# Reading a nanobody interface with a Spo0A homolog

The starting design is a 113-residue nanobody that rests its three CDR loops and part of its framework against the stage 0 sporulation protein A homolog of Symbiobacterium thermophilum. Structures and binding changes alike come from computed predictions, not laboratory measurements.

Target sequence: MAKIRVLVVDDHALVRTGLTKILSAQTDIEVIGEAESGNEARSLARSMPFDVMVLDISMPDLNGLQVAESLRREGCSGRIVFLSMYNKESFIFRALEAGALGYVSKSAPSDEVLRAVRWAHQGRIYLSPDSSTHIVAEY

Starting nanobody: EVQLVESGGGVVQPGGSLRLSCVASRIILGSSPVAWYRQTPGNQRDWLATITTDGSTYYADSVKGRFTVSRDNAKNTVYLQMNSLRPEDTALYYCRDITNAYWGQGTLVTVSS

The predicted pose of the binder on its target:
């Protein structure tokens, strides 16, 4: 059974390590790369086939939205799940416009990030309950 | 105490070769993807290569065709074979056990005439 190949991108070492441990504990998921900056994330994505990238939005050099847009322009087939400290409507819509299949709060329980990764791998969109409230309220 | 120890660094002429080793104690490297990175002063670590648990290998564009990552599970060791070395390959080289989140201490490679 092939594992979901995941890249974890976050400029905070503690968050990155914690995400890697949570994801690696799953039998259907394998973290095959890590990045601490947007530029490093782009470099990994160009050189390594991956199924899902778990991507922090707030990075100092190249933010996660810019990374996602760049990868989409380059024709990258890997799917994107954003992690964010913020649940602002503008970030959620921009993430979806960049082609992301997930938007999860960093404060969410760990099972949400696992679900988002598995859904994105299947081509399904996952939004945290707080994030989906913003989308629903607009309609 | 878990340790990753890189070795095999040194001084080499442009065009030369080196083989780096990453040996683990108290963890099994074969149960994790293992990556090689390098770092120059004042810069972030650059990803170079990964070997996955099923043995698939991946390389950064800058080293593809020159570097080869391999694994010997019987020796609990991962290797980085570096060929056709250039002055810009001068760096401190690290291995990373991804699943267990451990870094080695690094081994210095210097490529100079």
């Amino acid at each position: 059974m092939a594992k979901i190949r995941v890249l974890v991108v976050d400029d905070h070492a503690l968050v990155r390590t914690g995400l890697t441990k949570i994801l690696s504990a799953q039998t259907d998921i394998e973290v095959i790369g890590e990045a601490e900056s947007g530029n490093e994330a782009r470099s990994l994505a160009r050189s390594m086939p991956f199924d899902v990238m778990v991507l922090d939005i707030s990075m100092p050099d190249l933010n996660g939205l810019q990374v996602a847009e760049s990868l989409r322009r380059e024709g990258c087939s890997g799917r994107i799940v954003f992690l964010s400290m913020y649940n602002k409507e503008s970030f959620i819509f921009r993430a979806l416009e960049a082609g992301a299949l997930g938007y999860v709060s960093k404060s969410a329980p760990s099972d949400e990030v696992l679900r988002a990764v598995r859904w994105a791998h299947q081509g399904r969109i996952y939004l945290s309950p707080d994030s989906s409230t913003h989308i629903v309220a607009e309609y | 105490e878990v340790q990753l120890v890189e070795s095999g660094g040194g001084v080499v002429q442009p065009g030369g070769s080196l083989r780096l080793s990453c040996v683990a104690s108290r963890i099994i490297l074969g149960s994790s993807p293992v990556a090689w990175y390098r770092q120059t002063p004042g810069n972030q670590r650059d990803w170079l290569a990964t070997i996955t648990t099923d043995g698939s290998t991946y390389y950064a564009d800058s080293v593809k065709g020159r570097f080869t990552v391999s694994r010997d599970n019987a020796k609990n060791t991962v290797y980085l074979q570096m060929n056709s070395l250039r002055p810009e390959d001068t760096a401190l080289y690290y291995c990373r056990d991804i699943t267990n989140a451990y870094w080695g201490q690094g081994t210095l490679v210097t490529v100079s005439s």

Residues are numbered sequentially along each chain, not by an antibody scheme.

The nanobody's Pro33, Thr52, Thr53 and Ile98 lie along the target's Glu30–Ile32 stretch, while its Arg96 forms a salt bridge with target Glu34. Binder Trp47 and Tyr58 together cover target Leu44, Ser47, Met48 and Pro49. Each variant edits the incumbent, the best nanobody so far, and is compared with it.

## CDR2 and the target's Met48–Pro49 loop

Q: Should we worry that p.Tyr58Leu might harm binding?

A: No, predicted binding stays about the same. Tyr58 in CDR2 rests on target Met48 and Pro49, whereas leucine only grazes Arg5, Ile32 and Pro49. Other contacts come and go, and a new salt bridge from binder Arg45 to target Glu40 may compensate. The incumbent stays.

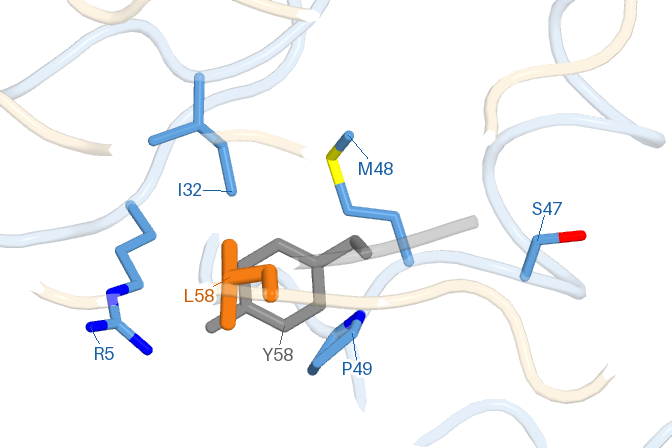
The p.Tyr58Leu edit near target Met48 and Pro49, with the old side chain gray, the new one orange and target residues blue. Throughout, dashed lines are the polar contacts of just the one model drawn; the text follows the consensus of the predictions, so the two can differ.

Q: Should we expect p.Tyr58Thr to leave binding intact, or change it?

A: Change it, much for the worse, in the prediction. No reliable pose emerges. Threonine is shorter and more polar than leucine, so this patch probably needs some nonpolar bulk. Tyr58 remains.

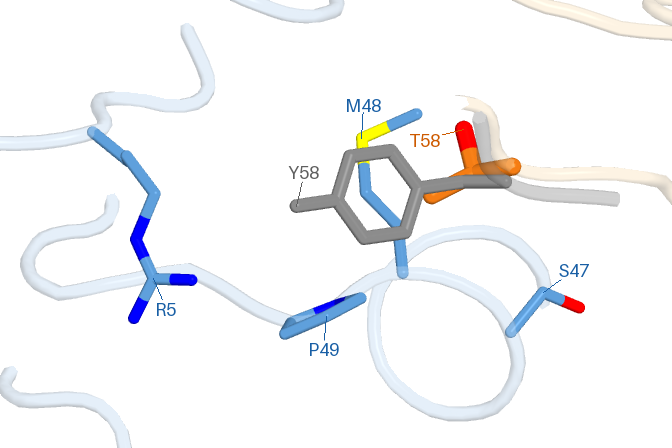
The p.Tyr58Thr edit beside target Arg5, Ser47, Met48 and Pro49.

## Along the target's Glu30–Glu34 stretch

Q: Tighter or looser binding after p.Pro33Ala?

A: Tighter, as modelled. In CDR1, proline touches target Glu30 and Ile32, while alanine keeps only Glu30. Elsewhere, binder Ala101 gains contact with target Lys21. A smaller, less constrained residue may let the nanobody settle better. This variant becomes the incumbent.

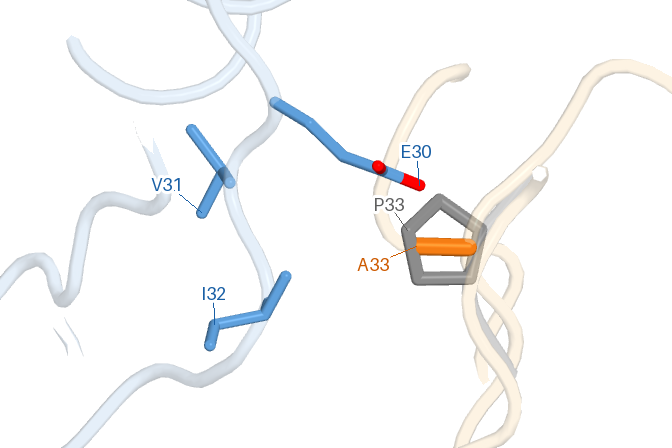
The p.Pro33Ala edit beside target Glu30, Val31 and Ile32.

Q: Does p.Ile98Glu give the target a stronger partner than the incumbent?

A: No, a far weaker one is predicted. Ile98 in CDR3 lies against target Val31 and Ile32, and with glutamate the pose becomes uncertain. A negative charge likely suits neither those hydrophobic residues nor nearby target Glu34. Ile98 stays.

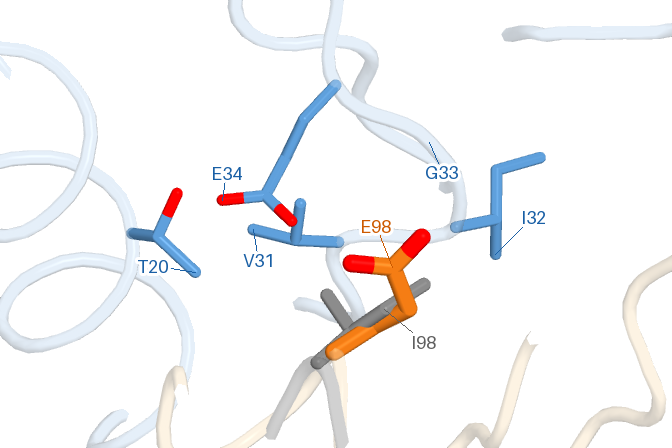
The p.Ile98Glu variant laid onto the earlier pose, near target Val31, Ile32 and Glu34.

Q: What is the predicted effect of p.Thr50Val with p.Ala101Asp?

A: Negative, and strongly so. No dependable pose remains. Valine lacks the hydroxyl with which CDR2's Thr50 bonds to the backbone of target Ile32, and aspartate puts a charge where CDR3's Ala101 meets target Lys21. Either edit could be responsible, and both are dropped.

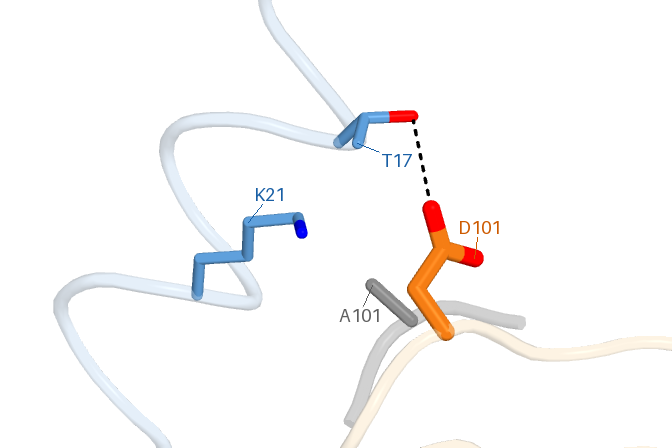
The p.Ala101Asp edit near target Thr17 and Lys21.

Q: Is it correct to say that p.Tyr59Phe with p.Ile98Thr outperforms the incumbent?

A: No, it is predicted to underperform. Binder position 59 in CDR2 skims target Ser47 with either ring. Thr98 keeps target Val31 and trades Ile32 for Glu34, while binder Thr99 gains a backbone hydrogen bond to target Ser24. Reduced hydrophobic bulk at 98 is a plausible but unisolated cause. Neither edit is kept.

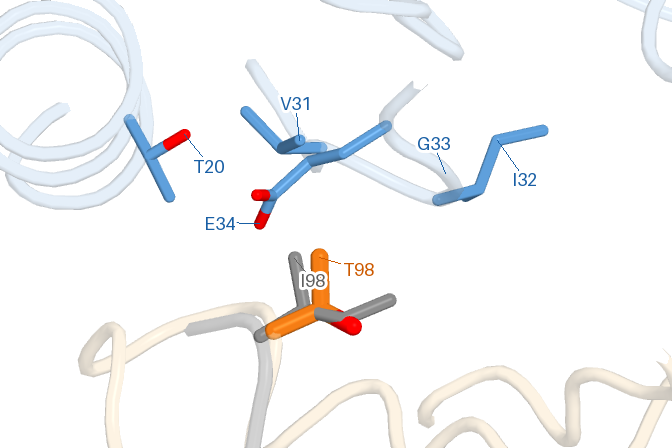
The p.Ile98Thr edit near target Val31, Ile32 and Glu34.

## CDR1 and CDR2 around target Glu30

Q: Should we worry that p.Ile28Ser with p.Thr53Ser might harm binding?

A: No, the pair is predicted to enhance it. Binder position 28 in CDR1 makes no lasting target contact either way. In CDR2, Ser53 retains threonine's backbone and side-chain hydrogen bonds to target Glu30 but gives up the packing. These contacts do not explain the gain or divide the credit. Both edits enter the incumbent.

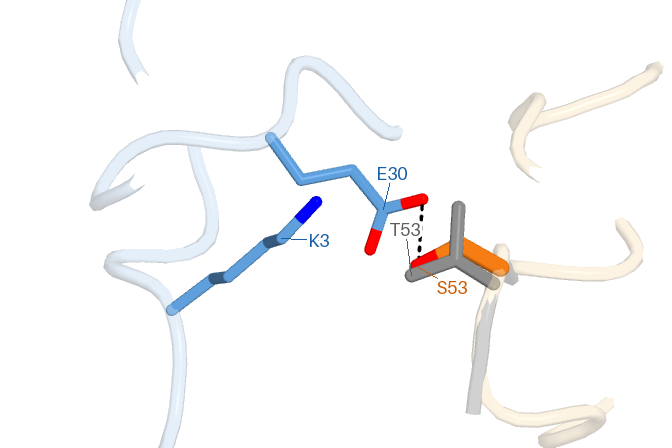
The p.Thr53Ser edit beside target Lys3 and Glu30.

Q: Should we expect p.Ala33Pro with p.Ser53Thr to leave binding intact, or change it?

A: Change it, with a large predicted loss. These reversions restore Pro33's contact with target Ile32 and Thr53's packing on target Glu30, but position 53 loses its backbone hydrogen bond there. Extra packing need not mean a better fit. Ala33 and Ser53 stay.

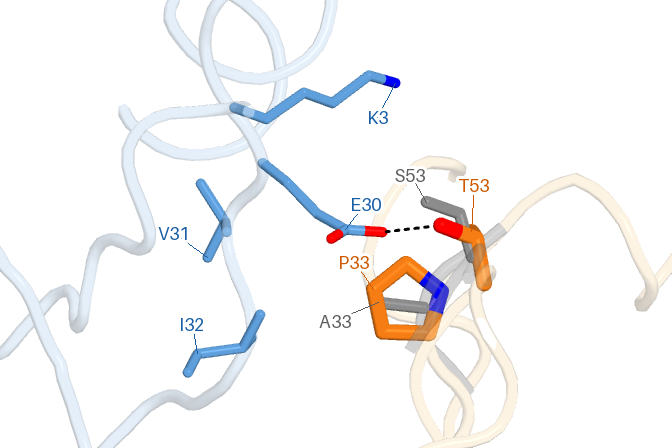
The p.Ala33Pro and p.Ser53Thr edits near target Lys3, Glu30 and Ile32.

Q: Tighter or looser binding after p.Ala33Gln with p.Thr99Ser?

A: Much looser, as computed. Gln33 reaches target Ile32 as well as Glu30, while CDR3 position 99 still just brushes target Ser24. Binder Tyr59 gains a backbone hydrogen bond to target Ser47, but Ser53 loses both bonds to Glu30 and Thr52 leaves Ile32. Glutamine may crowd CDR2 away, though the edits are not separated here. Both are discarded.

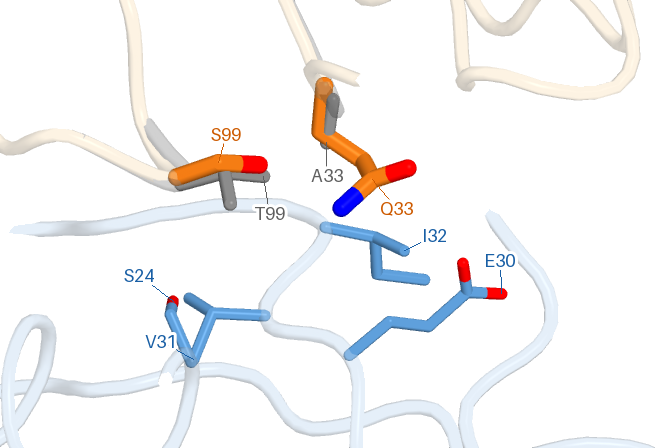
The p.Ala33Gln and p.Thr99Ser edits with target Ser24, Glu30 and Ile32.

Q: Does p.Ala33Leu give the target a stronger partner?

A: No, the prediction is for a much weaker one. Alanine's contact with target Glu30 gives way to a complex that cannot be placed reliably. Together with the proline and glutamine results, this suggests there is little room here. Ala33 remains.

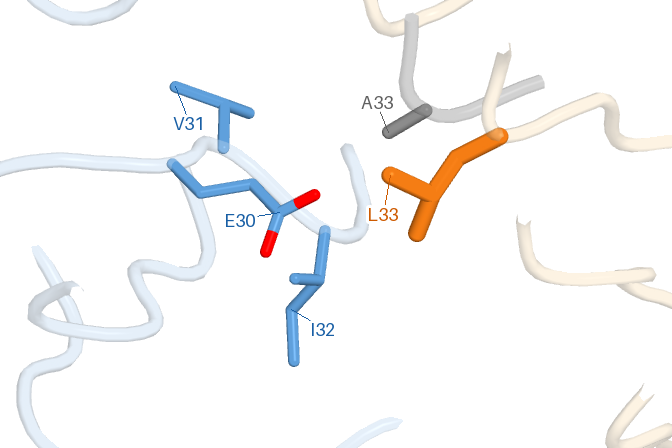
The p.Ala33Leu edit beside target Glu30, Val31 and Ile32.

Q: What is the predicted effect of p.Ser53Pro with p.Tyr58Gly?

A: Negative, severely. No trustworthy pose appears. Proline has neither a hydroxyl nor a backbone NH to offer target Glu30, and glycine removes the ring covering target Met48 and Pro49. Either loss might suffice, and the incumbent stands.

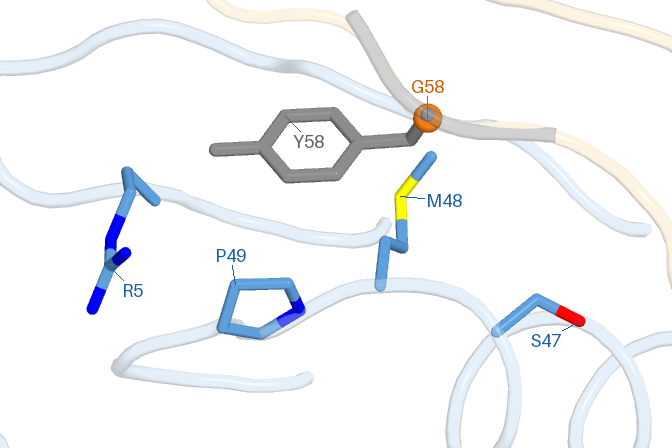
The p.Tyr58Gly edit laid onto the earlier pose, near target Met48 and Pro49.

## The target's Thr17–Lys21 helix and the CDR2 side

Q: Is it correct to say that p.Ala101Gln outperforms the incumbent?

A: Yes, it does in the prediction. Alanine touches only target Lys21. Glutamine lies along Thr17, Thr20 and Lys21 and hydrogen-bonds to Thr17 and Glu34, its length and amide apparently linking the target's helix and strand. That seems to outweigh losing the bonds from binder Tyr37 and Thr50 to the target backbone, and Ile98's contact with target Ile32. This is the new incumbent.

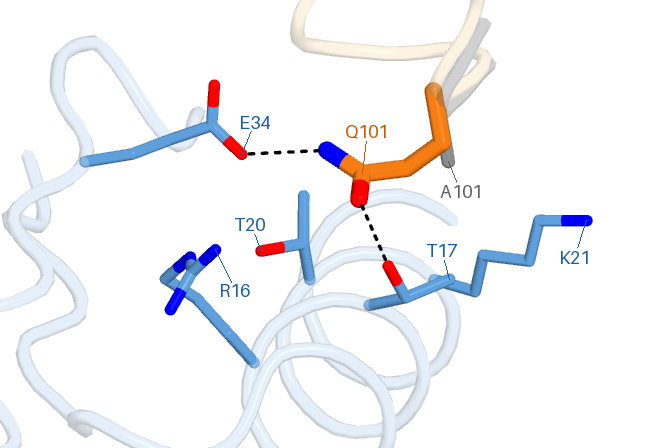
The p.Ala101Gln edit among target Thr17, Thr20, Lys21 and Glu34.

Q: Should we worry that p.Thr52Asn with p.Tyr58Ala might harm binding?

A: Yes, binding is predicted to worsen greatly. The pose is no longer well defined. Asparagine is a more polar neighbor for target Ile32 than Thr52, and alanine is probably too short to cover target Met48 and Pro49. The blame cannot be divided, and neither edit stays.

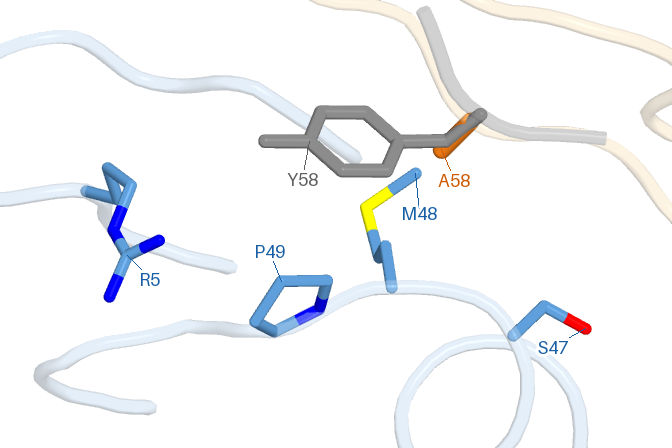
The p.Tyr58Ala edit laid onto the earlier pose, near target Met48 and Pro49.

Q: Should we expect p.Ile98Asn with p.Gln101Asn to leave binding intact, or change it?

A: Change it for the worse, as modelled. Asn98 touches target Thr20 instead of Val31 and Glu34, and Asn101 keeps only target Lys21. The pose shifts, breaking binder Arg96's salt bridge, although binder Tyr37 and Gln44 find new hydrogen bonds. Lost hydrophobicity and shorter reach may both matter. The incumbent holds.

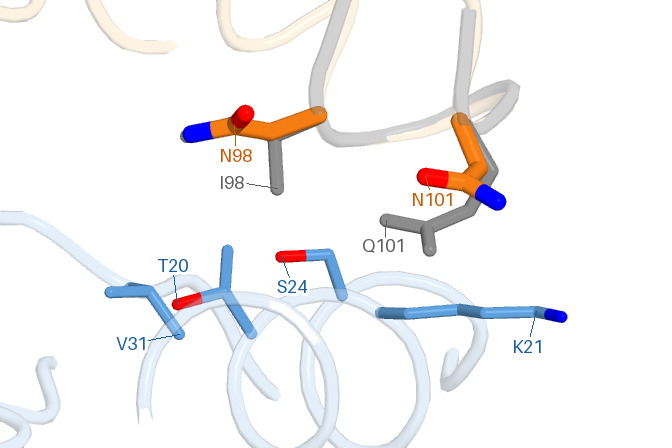
The p.Ile98Asn and p.Gln101Asn edits near target Thr20, Lys21 and Val31, with the old binder laid onto the new pose.

Q: Tighter or looser binding after p.Tyr59Asn with p.Gln101Gly?

A: Looser is the prediction. Asn59 makes a backbone hydrogen bond to target Ser47, and binder Tyr37 and Thr50 recover their bonds to the target backbone. Gly101, however, keeps none of glutamine's contacts, which is the likelier cause. Both edits are set aside.

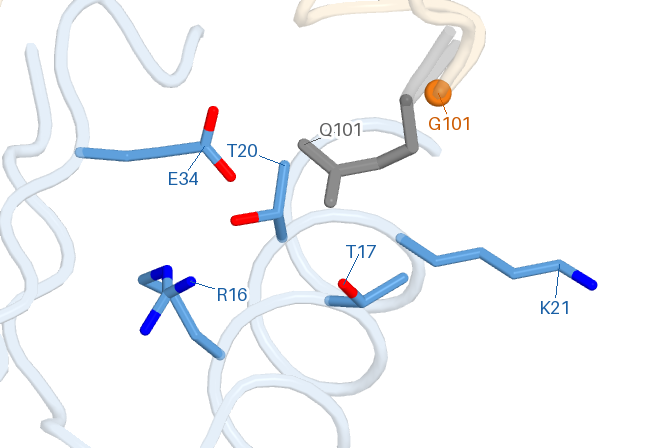
The p.Gln101Gly edit near target Thr17, Thr20, Lys21 and Glu34.

## The flanks of CDR3 and CDR2

Q: Does p.Thr99Ser give the target a stronger partner?

A: No, an equivalent one is predicted. Both residues merely brush target Ser24, and binder Thr50 regains its bond to the backbone of target Ile32. This tolerance suggests that Gln33 caused the earlier paired loss, although the background now differs. Thr99 stays.

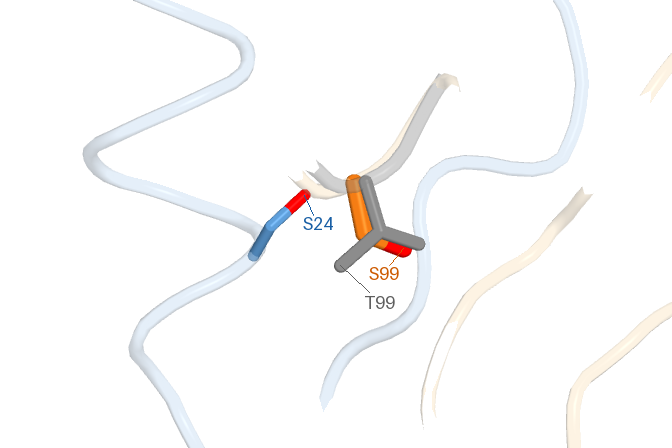
The p.Thr99Ser edit beside target Ser24.

Q: What is the predicted effect of p.Thr50Gln?

A: Negative, by a wide margin. Thr50 only grazes target Ile32 and Met48, whereas glutamine bonds to the Ile32 backbone and presses on Met48. Yet binder Ala33 loses target Glu30, and Ile98 loses target Val31. The longer side chain may wedge the surfaces apart. Thr50 remains.

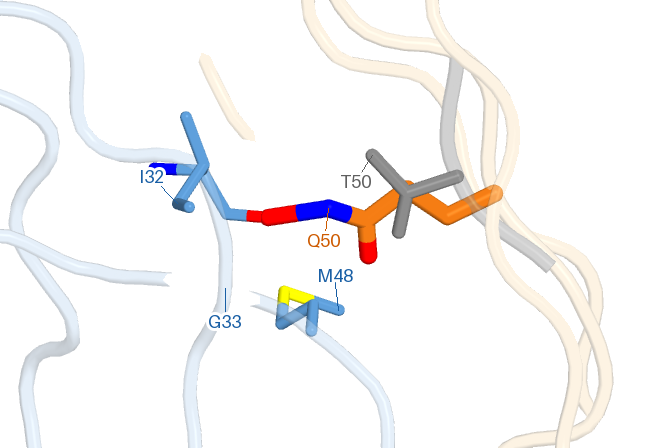
The p.Thr50Gln edit near target Ile32, Gly33 and Met48.

Q: Is it correct to say that p.Gln101Ser outperforms the incumbent?

A: No, it underperforms in the prediction. Serine touches target Lys21 but loses Thr17, Thr20 and Glu34, even as binder Ile98 regains target Ile32. A polar group without glutamine's reach appears insufficient. Gln101 is kept.

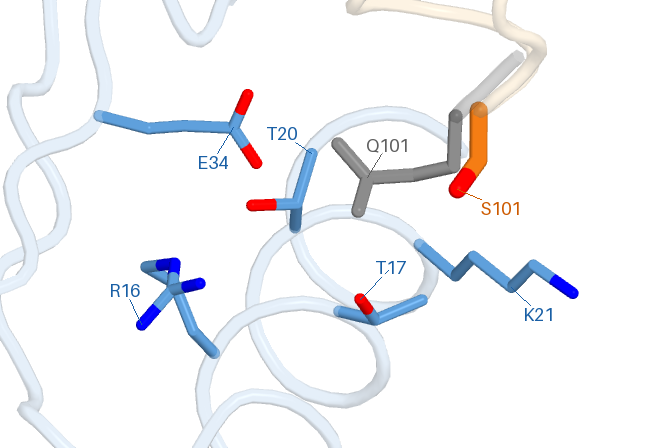
The p.Gln101Ser edit near target Thr17, Thr20, Lys21 and Glu34.

## What this target wants from a binder

The best design carries p.Ile28Ser, p.Pro33Ala, p.Thr53Ser and p.Ala101Gln. Its interface is modelled with confidence, and its predicted binding is far better than the starting nanobody's.

Final nanobody: EVQLVESGGGVVQPGGSLRLSCVASRISLGSSAVAWYRQTPGNQRDWLATITSDGSTYYADSVKGRFTVSRDNAKNTVYLQMNSLRPEDTALYYCRDITNQYWGQGTLVTVSS

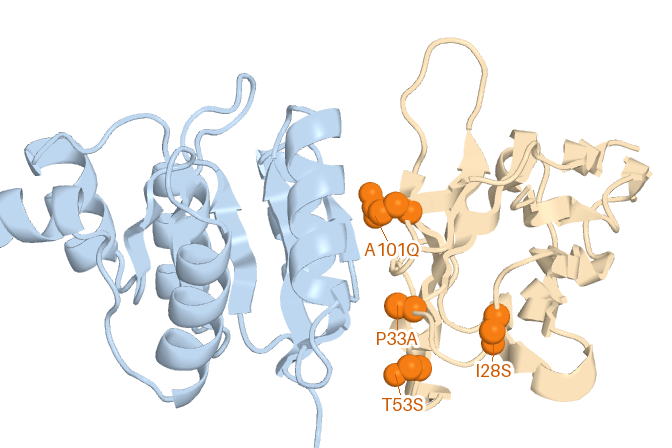
The final complex, with the target pale blue, the binder pale orange and side chains that differ from the start as orange spheres.

The predictions favor small binder residues around target Glu30: alanine at 33 and a hydrogen-bonding serine at 53, the latter adopted together with Ser28. They favor hydrophobic Ile98 against target Val31, and a long, neutral amide at 101 that reaches target Thr17 and Glu34. Position 58 appears to need nonpolar bulk near target Met48 and Pro49, from tyrosine or, about equally, leucine.

Binder Trp47 on the target's Leu44–Met48 patch, Thr52 on Ile32 and Arg96's salt bridge to Glu34 complete the interface, though none is tested alone. Position 99 accepts serine or threonine.

The predictions argue against larger side chains at 33 and 50, small ones at 58 and 101, and charged or polar replacements at 98. Above all, they disfavor gaining a local contact at the cost of the neighbors' fit.